# Editing an antibody against the cell wall hydrolase CwlJ

Our target is the bacterial cell wall hydrolase CwlJ: MYRGEKMSRIAYNQREVDLLARLIRAEAVGEGDEGMLLVGNVVVNRVAAQCDVFRDVTSITEAIYQKNAFAGVESPLFQGPANTKEKELAQKTIEYYRRSPATYALWFKNPGTNVVCPEKFYGYLAGRFKSHCFYDPGEELRCDF

Our starting binder is an antibody Fv: VH: QVQLVQSGAEVKKPGSSVKVSCKASGGDIRYFKVSWVRQAPGQGLEWMGWIKPNVGKTNYAQKFQGRVIITADESSNTAYMELNSLKSEDTAVYYCAKLSPSIIVIGDEVIEVQGGIWGQGTMVTVSS VL: DIVLTQTPLSLPVSLGDQASISCRSSQSLLDIFGDNYLHWYLQKPGQSPKLLIYKASNRASGVPDRFSGSGSGTDFTLKISRVEAEDLGVYFCSQDPGLKATTFGAGTKLELK

The predicted pose of the binder on its target:
């Protein structure tokens, strides 16, 4: 649908903008707009990564609904259409938003504000934003995004 | 629900090229990894390459690097495999396949699509 | 590239027999989420391959429960508890990585004695 827009990282459609907006709301609304953008970064990165761990992920829809990928899909906050601001944030992550600590991150976890980020998760600690710890893939996964 | 329908059999001379089409239905090809696999008579399956149209990437088996071109046309929902400089050893049935599972959206419904969907195959005969 | 080695290459059976086919991978197919990216196909004469088992142990839609897959890492097994005539053909294992080549085993022909 919007694959032809020269500014987007990946192909997407308007339903996927709504889906991504709902997911970043579910995962990070308590982290503010920037927290939501960083989580959106991770979702888009999984589509773009082209590595074995995400070999079956070729769309935002697949990234969001991949089994056990994001607890947020089961959250009440995922229900109902996204509002205009939430869609704007999702659109930015699809098109160009790419920022530390999520620039290359494929995972995040929320261990709580008062808990130090573990150095390892499924990847290597890239950094923290508020309550979320972000993790980059190791070179052994050979991700190219 | 997802189906892959390929173009018909072809007979070619050595040194020529062939371009096989693979039309998808029941899903948007932009979101599929479309793989090409061939099978010579009486032989096993040989992977040639794939295309991921969504991210604009291709990957070719080393054996075919420089001879194969895999493309996709989203307006016709069709993938193509072109094999150049044909030799008699290229005589085979050529398959397109969606080997990976995926998720598609039809209207308001989210539908899981199992992988392992193959086209019917295209016999390409290279006679010397 | 990952090499898949199937044994046996030919498996003669009588109808009703139990059949077992092995696939060994040159590298582990287990990902960090615990999924083994090894699949099994059956190709009957004149037909395209049909998926039987995906991710080592999951039966594809419409596949009878007499087919089962097991194994992890580098060693995988396909079992048929009671062979029927429609099960005859060539069985392939395959692996489908994200960036590297997709590869197939050489095949195991299941045929009547």
């Amino acid at each position: 649908m919007y694959r032809g827009e020269k500014m987007s990282r990946i192909a997407y459609n308007q339903r996927e903008v709504d889906l991504l907006a709902r997911l970043i709301r579910a995962e990070a609304v308590g982290e503010g707009d920037e927290g939501m953008l960083l989580v959106g970064n991770v979702v888009v990165n999984r589509v773009a990564a082209q590595c074995d761990v995400f070999r079956d992920v070729t769309s935002i829809t697949e990234a969001i609904y991949q089994k056990n990928a994001f607890a947020g899909v089961e959250s009440p906050l995922f229900q109902g259409p996204a509002n205009t601001k939430e869609k704007e944030l999702a659109q930015k992550t699809i098109e160009y938003y790419r920022r530390s600590p999520a620039t290359y991150a494929l995972w995040f976890k929320n261990p709580g504000t008062n808990v130090v980020c573990p150095e390892k998760f499924y990847g290597y600690l890239a950094g923290r934003f508020k309550s979320h710890c972000f993790y980059d893939p190791g070179e052994e996964l050979r991700c190219d995004f | 629900q997802v189906q892959l329908v390929q173009s018909g059999a072809e007979v070619k001379k050595p040194g020529s090229s062939v371009k096989v089409s693979c039309k998808a239905s029941g899903g948007d090809i932009r979101y599929f990894k479309v793989s090409w696999v061939r099978q010579a008579p009486g032989q096993g399956l040989e992977w040639m390459g794939w295309i991921k149209p969504n991210v604009g990437k291709t990957n070719y088996a080393q054996k075919f690097q420089g001879r194969v071109i895999i493309t996709a046309d989203e307006s016709s929902n069709t993938a193509y495999m072109e094999l150049n400089s044909l030799k008699s050893e290229d005589t085979a049935v050529y398959y397109c396949a969606k080997l990976s599972p995926s998720i598609i959206v039809i209207g308001d419904e989210v539908i899981e699509v199992q992988g392992g969907i193959w086209g019917q195959g295209t016999m390409v005969t290279v006679s010397s | 590239d990952i090499v898949l080695t199937q044994t046996p290459l030919s498996l003669p059976v009588s109808l009703g027999d139990q059949a077992s086919i092995s696939c060994r991978s040159s590298q582990s197919l287990l990902d960090i989420f615990g999924d083994n990216y090894l699949h099994w196909y059956l190709q009957k004469p004149g037909q395209s391959p049909k998926l039987l088992i995906y991710k080592a142990s999951n039966r594809a839609s419409g596949v009878p429960d007499r087919f089962s897959g097991s194994g992890s890492g580098t060693d995988f097994t396909l079992k048929i508890s009671r062979v029927e005539a429609e099960d005859l053909g060539v069985y392939f294992c395959s692996q489908d990585p994200g960036l590297k080549a997709t590869t197939f085993g050489a095949g195991t022909k299941l045929e009547l004695k």

The site centres on the target loop from Gln50 to Ser59, flanked by Ala11, Glu62, Tyr65, Trp107, Tyr122 and Arg142. Binder residues carry HC or LC, for heavy or light chain, and unprefixed residues belong to the target. Numbering runs sequentially along each chain. Every structure and outcome here is computed, and none has been tested experimentally.

## 1. HC p.Ser100Lys

With HC p.Ser100Lys in place, predicted binding is weaker than for the starting design, which remains the current lead. This CDR-H3 serine hydrogen-bonds to Asp56. Lysine makes a salt bridge there, but also brings its positive charge close to Arg55, and HC Pro101 loses contact with Asp56. Repulsion and bulk may outweigh the new bridge.

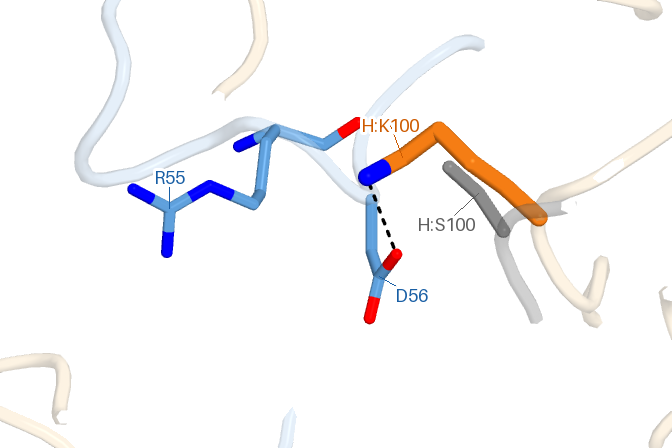
HC p.Ser100Lys beside Arg55 and Asp56, with the old side chain gray, the new one orange and target residues blue. Each close-up shows one of several predicted models, with close polar atoms joined by dashes; a bond that most other predictions lack is treated as absent in the text.

## 2. LC p.Phe33Tyr

With LC p.Phe33Tyr, the binder is predicted to bind far more avidly. In CDR-L1, phenylalanine rests against Val53, Phe54 and Tyr122. Tyrosine gives up Phe54, keeps the other two and hydrogen-bonds to Trp107. The added hydroxyl probably anchors an already well-placed ring. This mutant becomes the current lead.

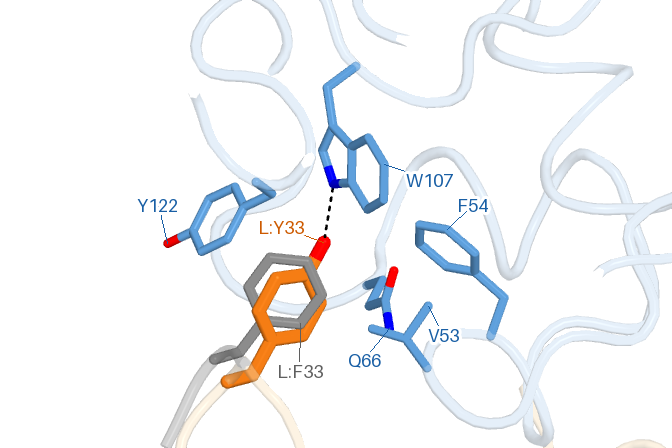
LC p.Phe33Tyr among Val53, Phe54, Trp107 and Tyr122.

## 3. HC p.Ser100Arg + LC p.Tyr33Arg + LC p.Tyr37Gly

With these three edits, predicted affinity falls sharply. HC Arg100, like the lysine, bridges to Asp56 while crowding Arg55. LC Arg33 holds Val53 but loses Tyr122 and Trp107. LC Gly37, also in CDR-L1, gives up tyrosine's packing on Arg55 and hydrogen bond to Asp56. Any of these could contribute.

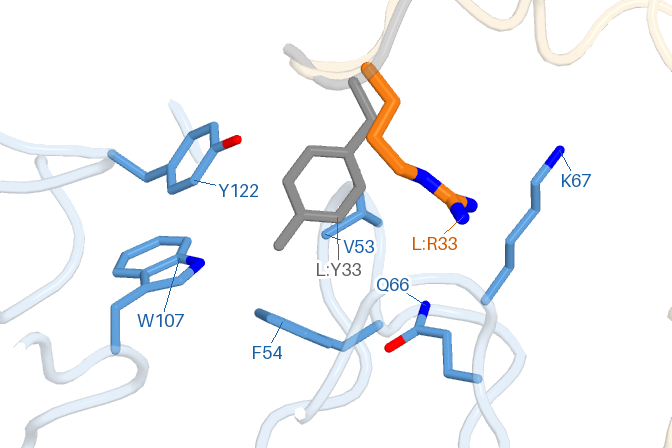
LC p.Tyr33Arg near Val53, Trp107 and Tyr122.

## 4. HC p.Lys52Arg + LC p.Tyr33Leu + LC p.Gly98Asp

With this trio in place, predicted binding is much weaker than for the current lead. No reliable pose emerges, so we can only speculate. Leucine cannot supply tyrosine's bond to Trp107, arginine might disturb the CDR-H2 lysine's bond to Gln50, and aspartate puts a negative charge where the CDR-L3 glycine's backbone binds Asp52.

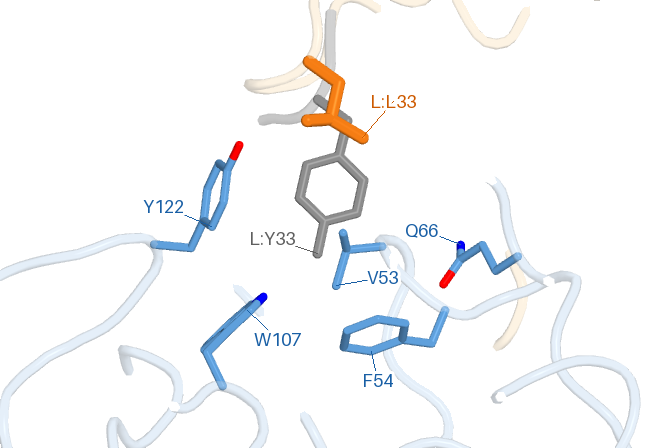
LC p.Tyr33Leu laid onto the earlier pose, near Val53, Trp107 and Tyr122.

## 5. HC p.Asn54Phe

With HC p.Asn54Phe, the model suggests the binder may well bind less avidly. This CDR-H2 asparagine makes hydrogen bonds to the backbones of Ala11 and Thr58. Phenylalanine loses both and lies against Lys6, Ile10 and Ala11. Nonpolar packing seems a poor substitute here.

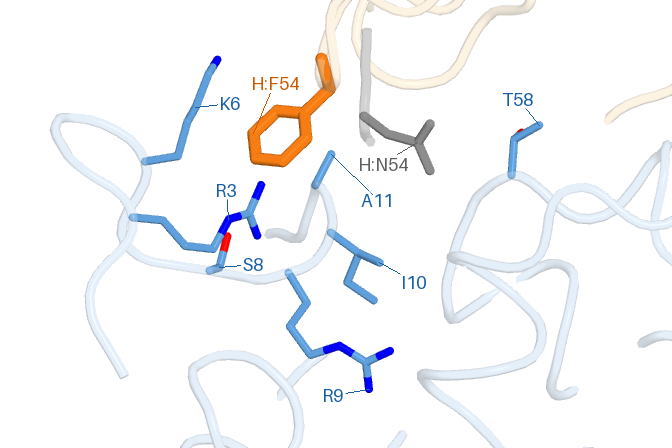
HC p.Asn54Phe near Lys6, Ile10, Ala11 and Thr58.

## 6. HC p.Asn54Glu + HC p.Ser100Phe + HC p.Gly107Ser

Given these edits, affinity is expected to drop steeply. The model cannot place the mutant with confidence. Two small hydrogen-bonding residues, facing Thr58 and Asp56, are replaced together, while the CDR-H3 glycine has no consistent target contact to lose. We cannot separate their effects.

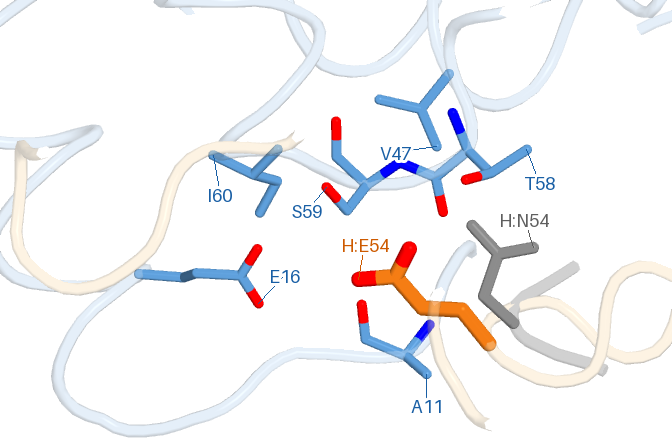
HC p.Asn54Glu laid onto the earlier pose, near Ala11 and Thr58.

## 7. LC p.Ile32Asn

With LC p.Ile32Asn in place, predicted binding is far weaker than for the current lead. This CDR-L1 isoleucine nestles against Val53, Trp107 and Tyr122, whereas asparagine only grazes the patch. A polar amide presumably suits this greasy surface poorly.

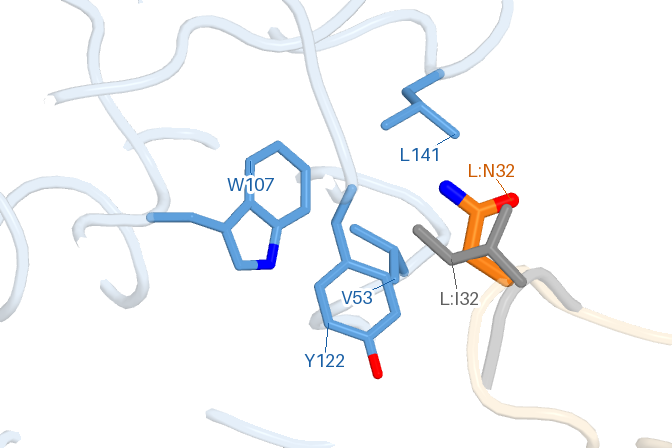
LC p.Ile32Asn among Val53, Trp107, Tyr122 and Leu141.

## 8. HC p.Lys52Leu

With HC p.Lys52Leu, the binder is expected to bind less avidly. Leucine retains lysine's packing against Gln50 and Thr58 but cannot hydrogen-bond to Gln50. That suggests the polar tip matters.

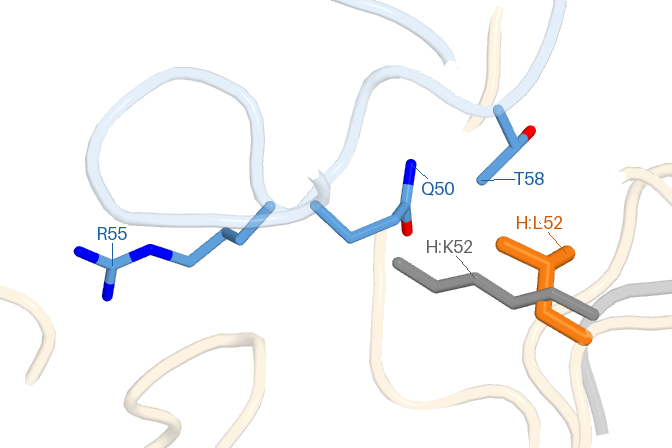
HC p.Lys52Leu beside Gln50 and Thr58.

## 9. LC p.Leu99Met

Given LC p.Leu99Met, predicted affinity stays about put. Both side chains lean on Gln50 from CDR-L3, so either nonpolar shape seems adequate. We keep the leucine.

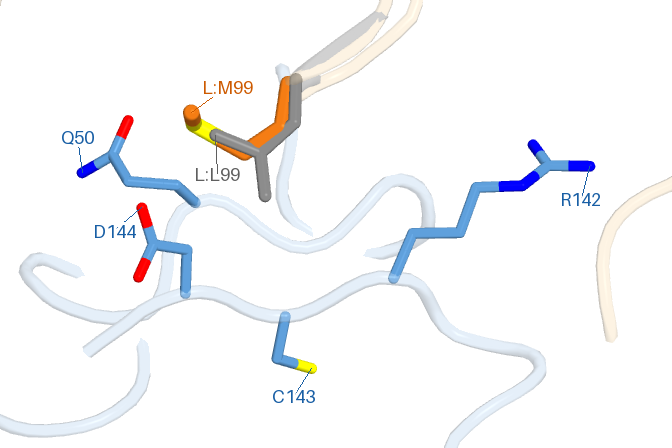
LC p.Leu99Met near Gln50 and Arg142.

## 10. LC p.Pro97Asp

With LC p.Pro97Asp in place, predicted binding is stronger, and this mutant becomes the current lead. The CDR-L3 proline only brushes Asp52 and Arg55, and aspartate only brushes Arg55. Elsewhere, HC Val55 gains packing and HC Gly107 bonds through its backbone to Arg15, while other contacts disappear. A negative charge near Arg55 might help, but the contacts offer no clear explanation.

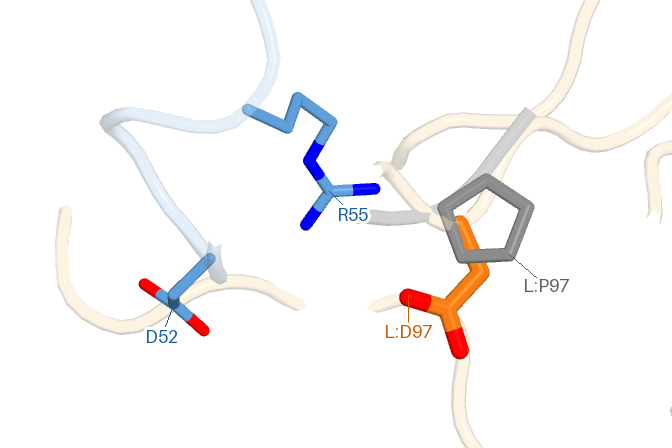
LC p.Pro97Asp near Asp52 and Arg55.

## 11. HC p.Lys52Arg + LC p.Asp31Asn + LC p.Ala101Pro

With these edits, the binder is predicted to bind much less avidly. HC Arg52 trades hydrogen bonds with Gln50 and the Arg55 backbone for one with the Val57 backbone. LC Asn31, in CDR-L1, removes a like-charge pairing with Asp52 and packs against it. LC position 101 makes no lasting contact either way, though proline could reshape CDR-L3. The cause remains unresolved.

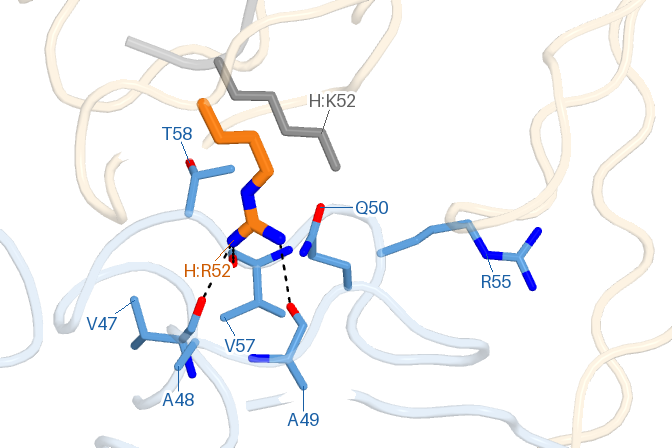
HC p.Lys52Arg near Gln50, Arg55 and Val57.

## 12. LC p.Tyr37Thr

Given LC p.Tyr37Thr, affinity is expected to decrease greatly. In the current lead, tyrosine lies against Arg55, and the mutant yields no trustworthy pose. Threonine keeps a hydroxyl but probably lacks the reach and broad face of the ring.

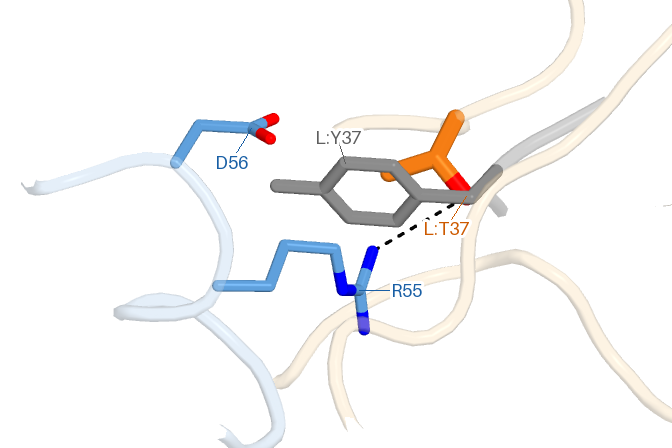
LC p.Tyr37Thr beside Arg55 and Asp56.

## 13. LC p.Ile32Leu

With LC p.Ile32Leu in place, predicted binding is about the same as for the current lead. Leucine preserves the backbone bond to Asp52 and the packing on Trp107 and Tyr122, exchanging Val53 for Leu141. Taken with the asparagine mutant, this suggests hydrophobic bulk matters more than branching. Isoleucine stays.

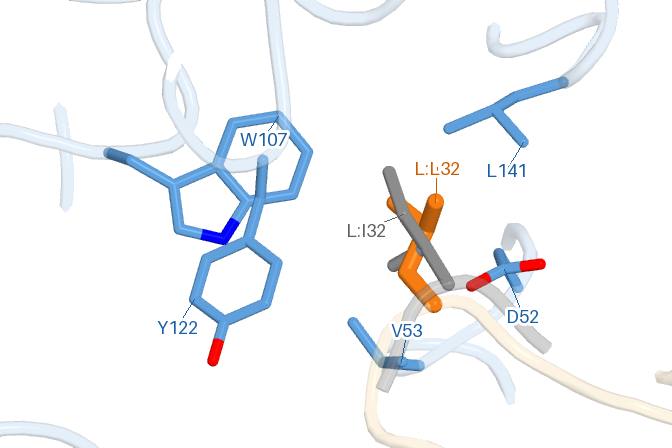
LC p.Ile32Leu among Asp52, Val53, Trp107, Tyr122 and Leu141.

## 14. LC p.Asp31Phe

With LC p.Asp31Phe, the binder is predicted to bind far less avidly. Aspartate touches Val53 and sits near the like-charged Asp52. Phenylalanine removes that repulsion but packs on Asp52 and Arg55 instead, and HC Lys52 loses its bond to the Arg55 backbone. Perhaps the ring unsettles the fit against this charged loop.

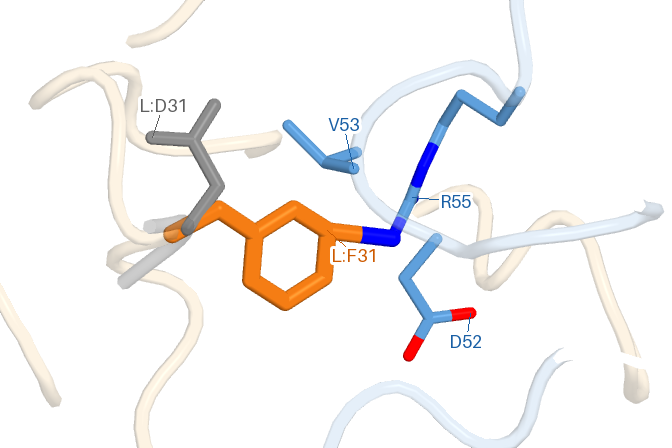
LC p.Asp31Phe near Asp52, Val53 and Arg55.

## 15. HC p.Ser102Asp

Given HC p.Ser102Asp, predicted affinity plunges. This CDR-H3 serine hardly contacts Glu62, yet the mutant has no dependable pose. A plausible reason is repulsion from Glu62 and nearby Asp56.

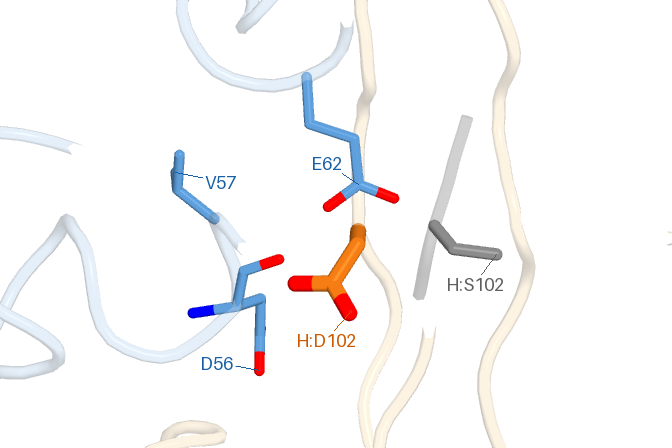
HC p.Ser102Asp laid onto the earlier pose, near Asp56 and Glu62.

## 16. HC p.Asn54His + HC p.Val105Ile + LC p.Asp96Glu

With these edits in place, predicted binding is stronger, and all three are carried forward. HC His54 exchanges the bond to Thr58's backbone for hydrogen bonds with Gln50 and the backbones of Ala11 and Val47. In CDR-H3, HC Ile105 packs on Arg15 and Thr61, which valine only skims. LC Glu96, in CDR-L3, keeps both the backbone bond to Arg55 and the like charge near Asp56. No single edit can take the credit.

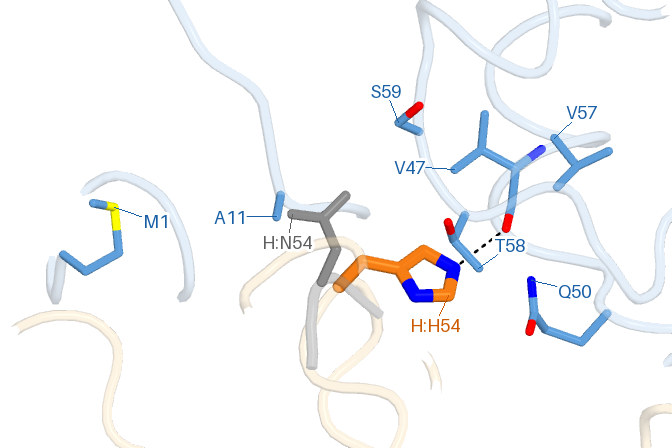
HC p.Asn54His near Ala11, Val47, Gln50 and Thr58.

## What CwlJ wants from a binder

The best design overall carries HC p.Asn54His + HC p.Val105Ile + LC p.Phe33Tyr + LC p.Asp96Glu + LC p.Pro97Asp. Its interface is modelled with confidence, and its predicted binding is far stronger than at the start.

Its sequence is: VH: QVQLVQSGAEVKKPGSSVKVSCKASGGDIRYFKVSWVRQAPGQGLEWMGWIKPHVGKTNYAQKFQGRVIITADESSNTAYMELNSLKSEDTAVYYCAKLSPSIIIIGDEVIEVQGGIWGQGTMVTVSS VL: DIVLTQTPLSLPVSLGDQASISCRSSQSLLDIYGDNYLHWYLQKPGQSPKLLIYKASNRASGVPDRFSGSGSGTDFTLKISRVEAEDLGVYFCSQEDGLKATTFGAGTKLELK

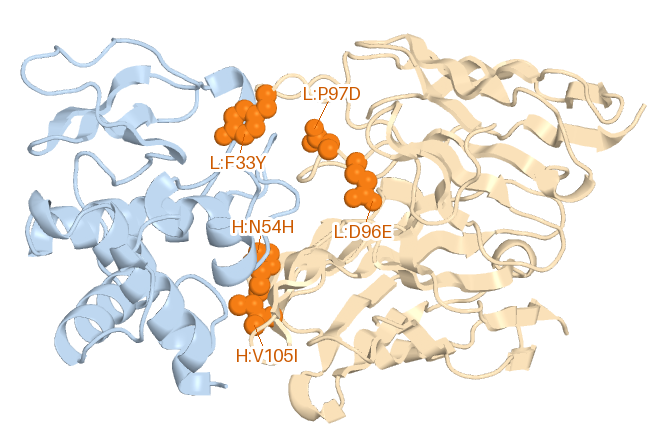
The final complex, with the target pale blue, the binder pale orange and side chains that differ from the start as orange spheres.

On the light chain, the predictions favor isoleucine or leucine at LC 32 and tyrosine at LC 33, covering the patch around Trp107 and Tyr122. They favor tyrosine at LC 37 against Arg55, and aspartate at LC 97, which bridges to Arg142 in the final model. LC 99 accepts leucine or methionine.

On the heavy chain, they favor hydrogen-bonding side chains: lysine at HC 52 for Gln50, serine at HC 100 for Asp56, and asparagine or histidine at HC 54. That histidine, like HC Ile105 and LC Glu96, is supported only in combination.

They disfavor phenylalanine at LC 31 or HC 54, a polar amide at LC 32, a short side chain at LC 37, a long positive one at HC 100 and an acid at HC 102. With Arg55 and Asp56 side by side, a charge that attracts one may repel the other, so check both neighbours before adding it.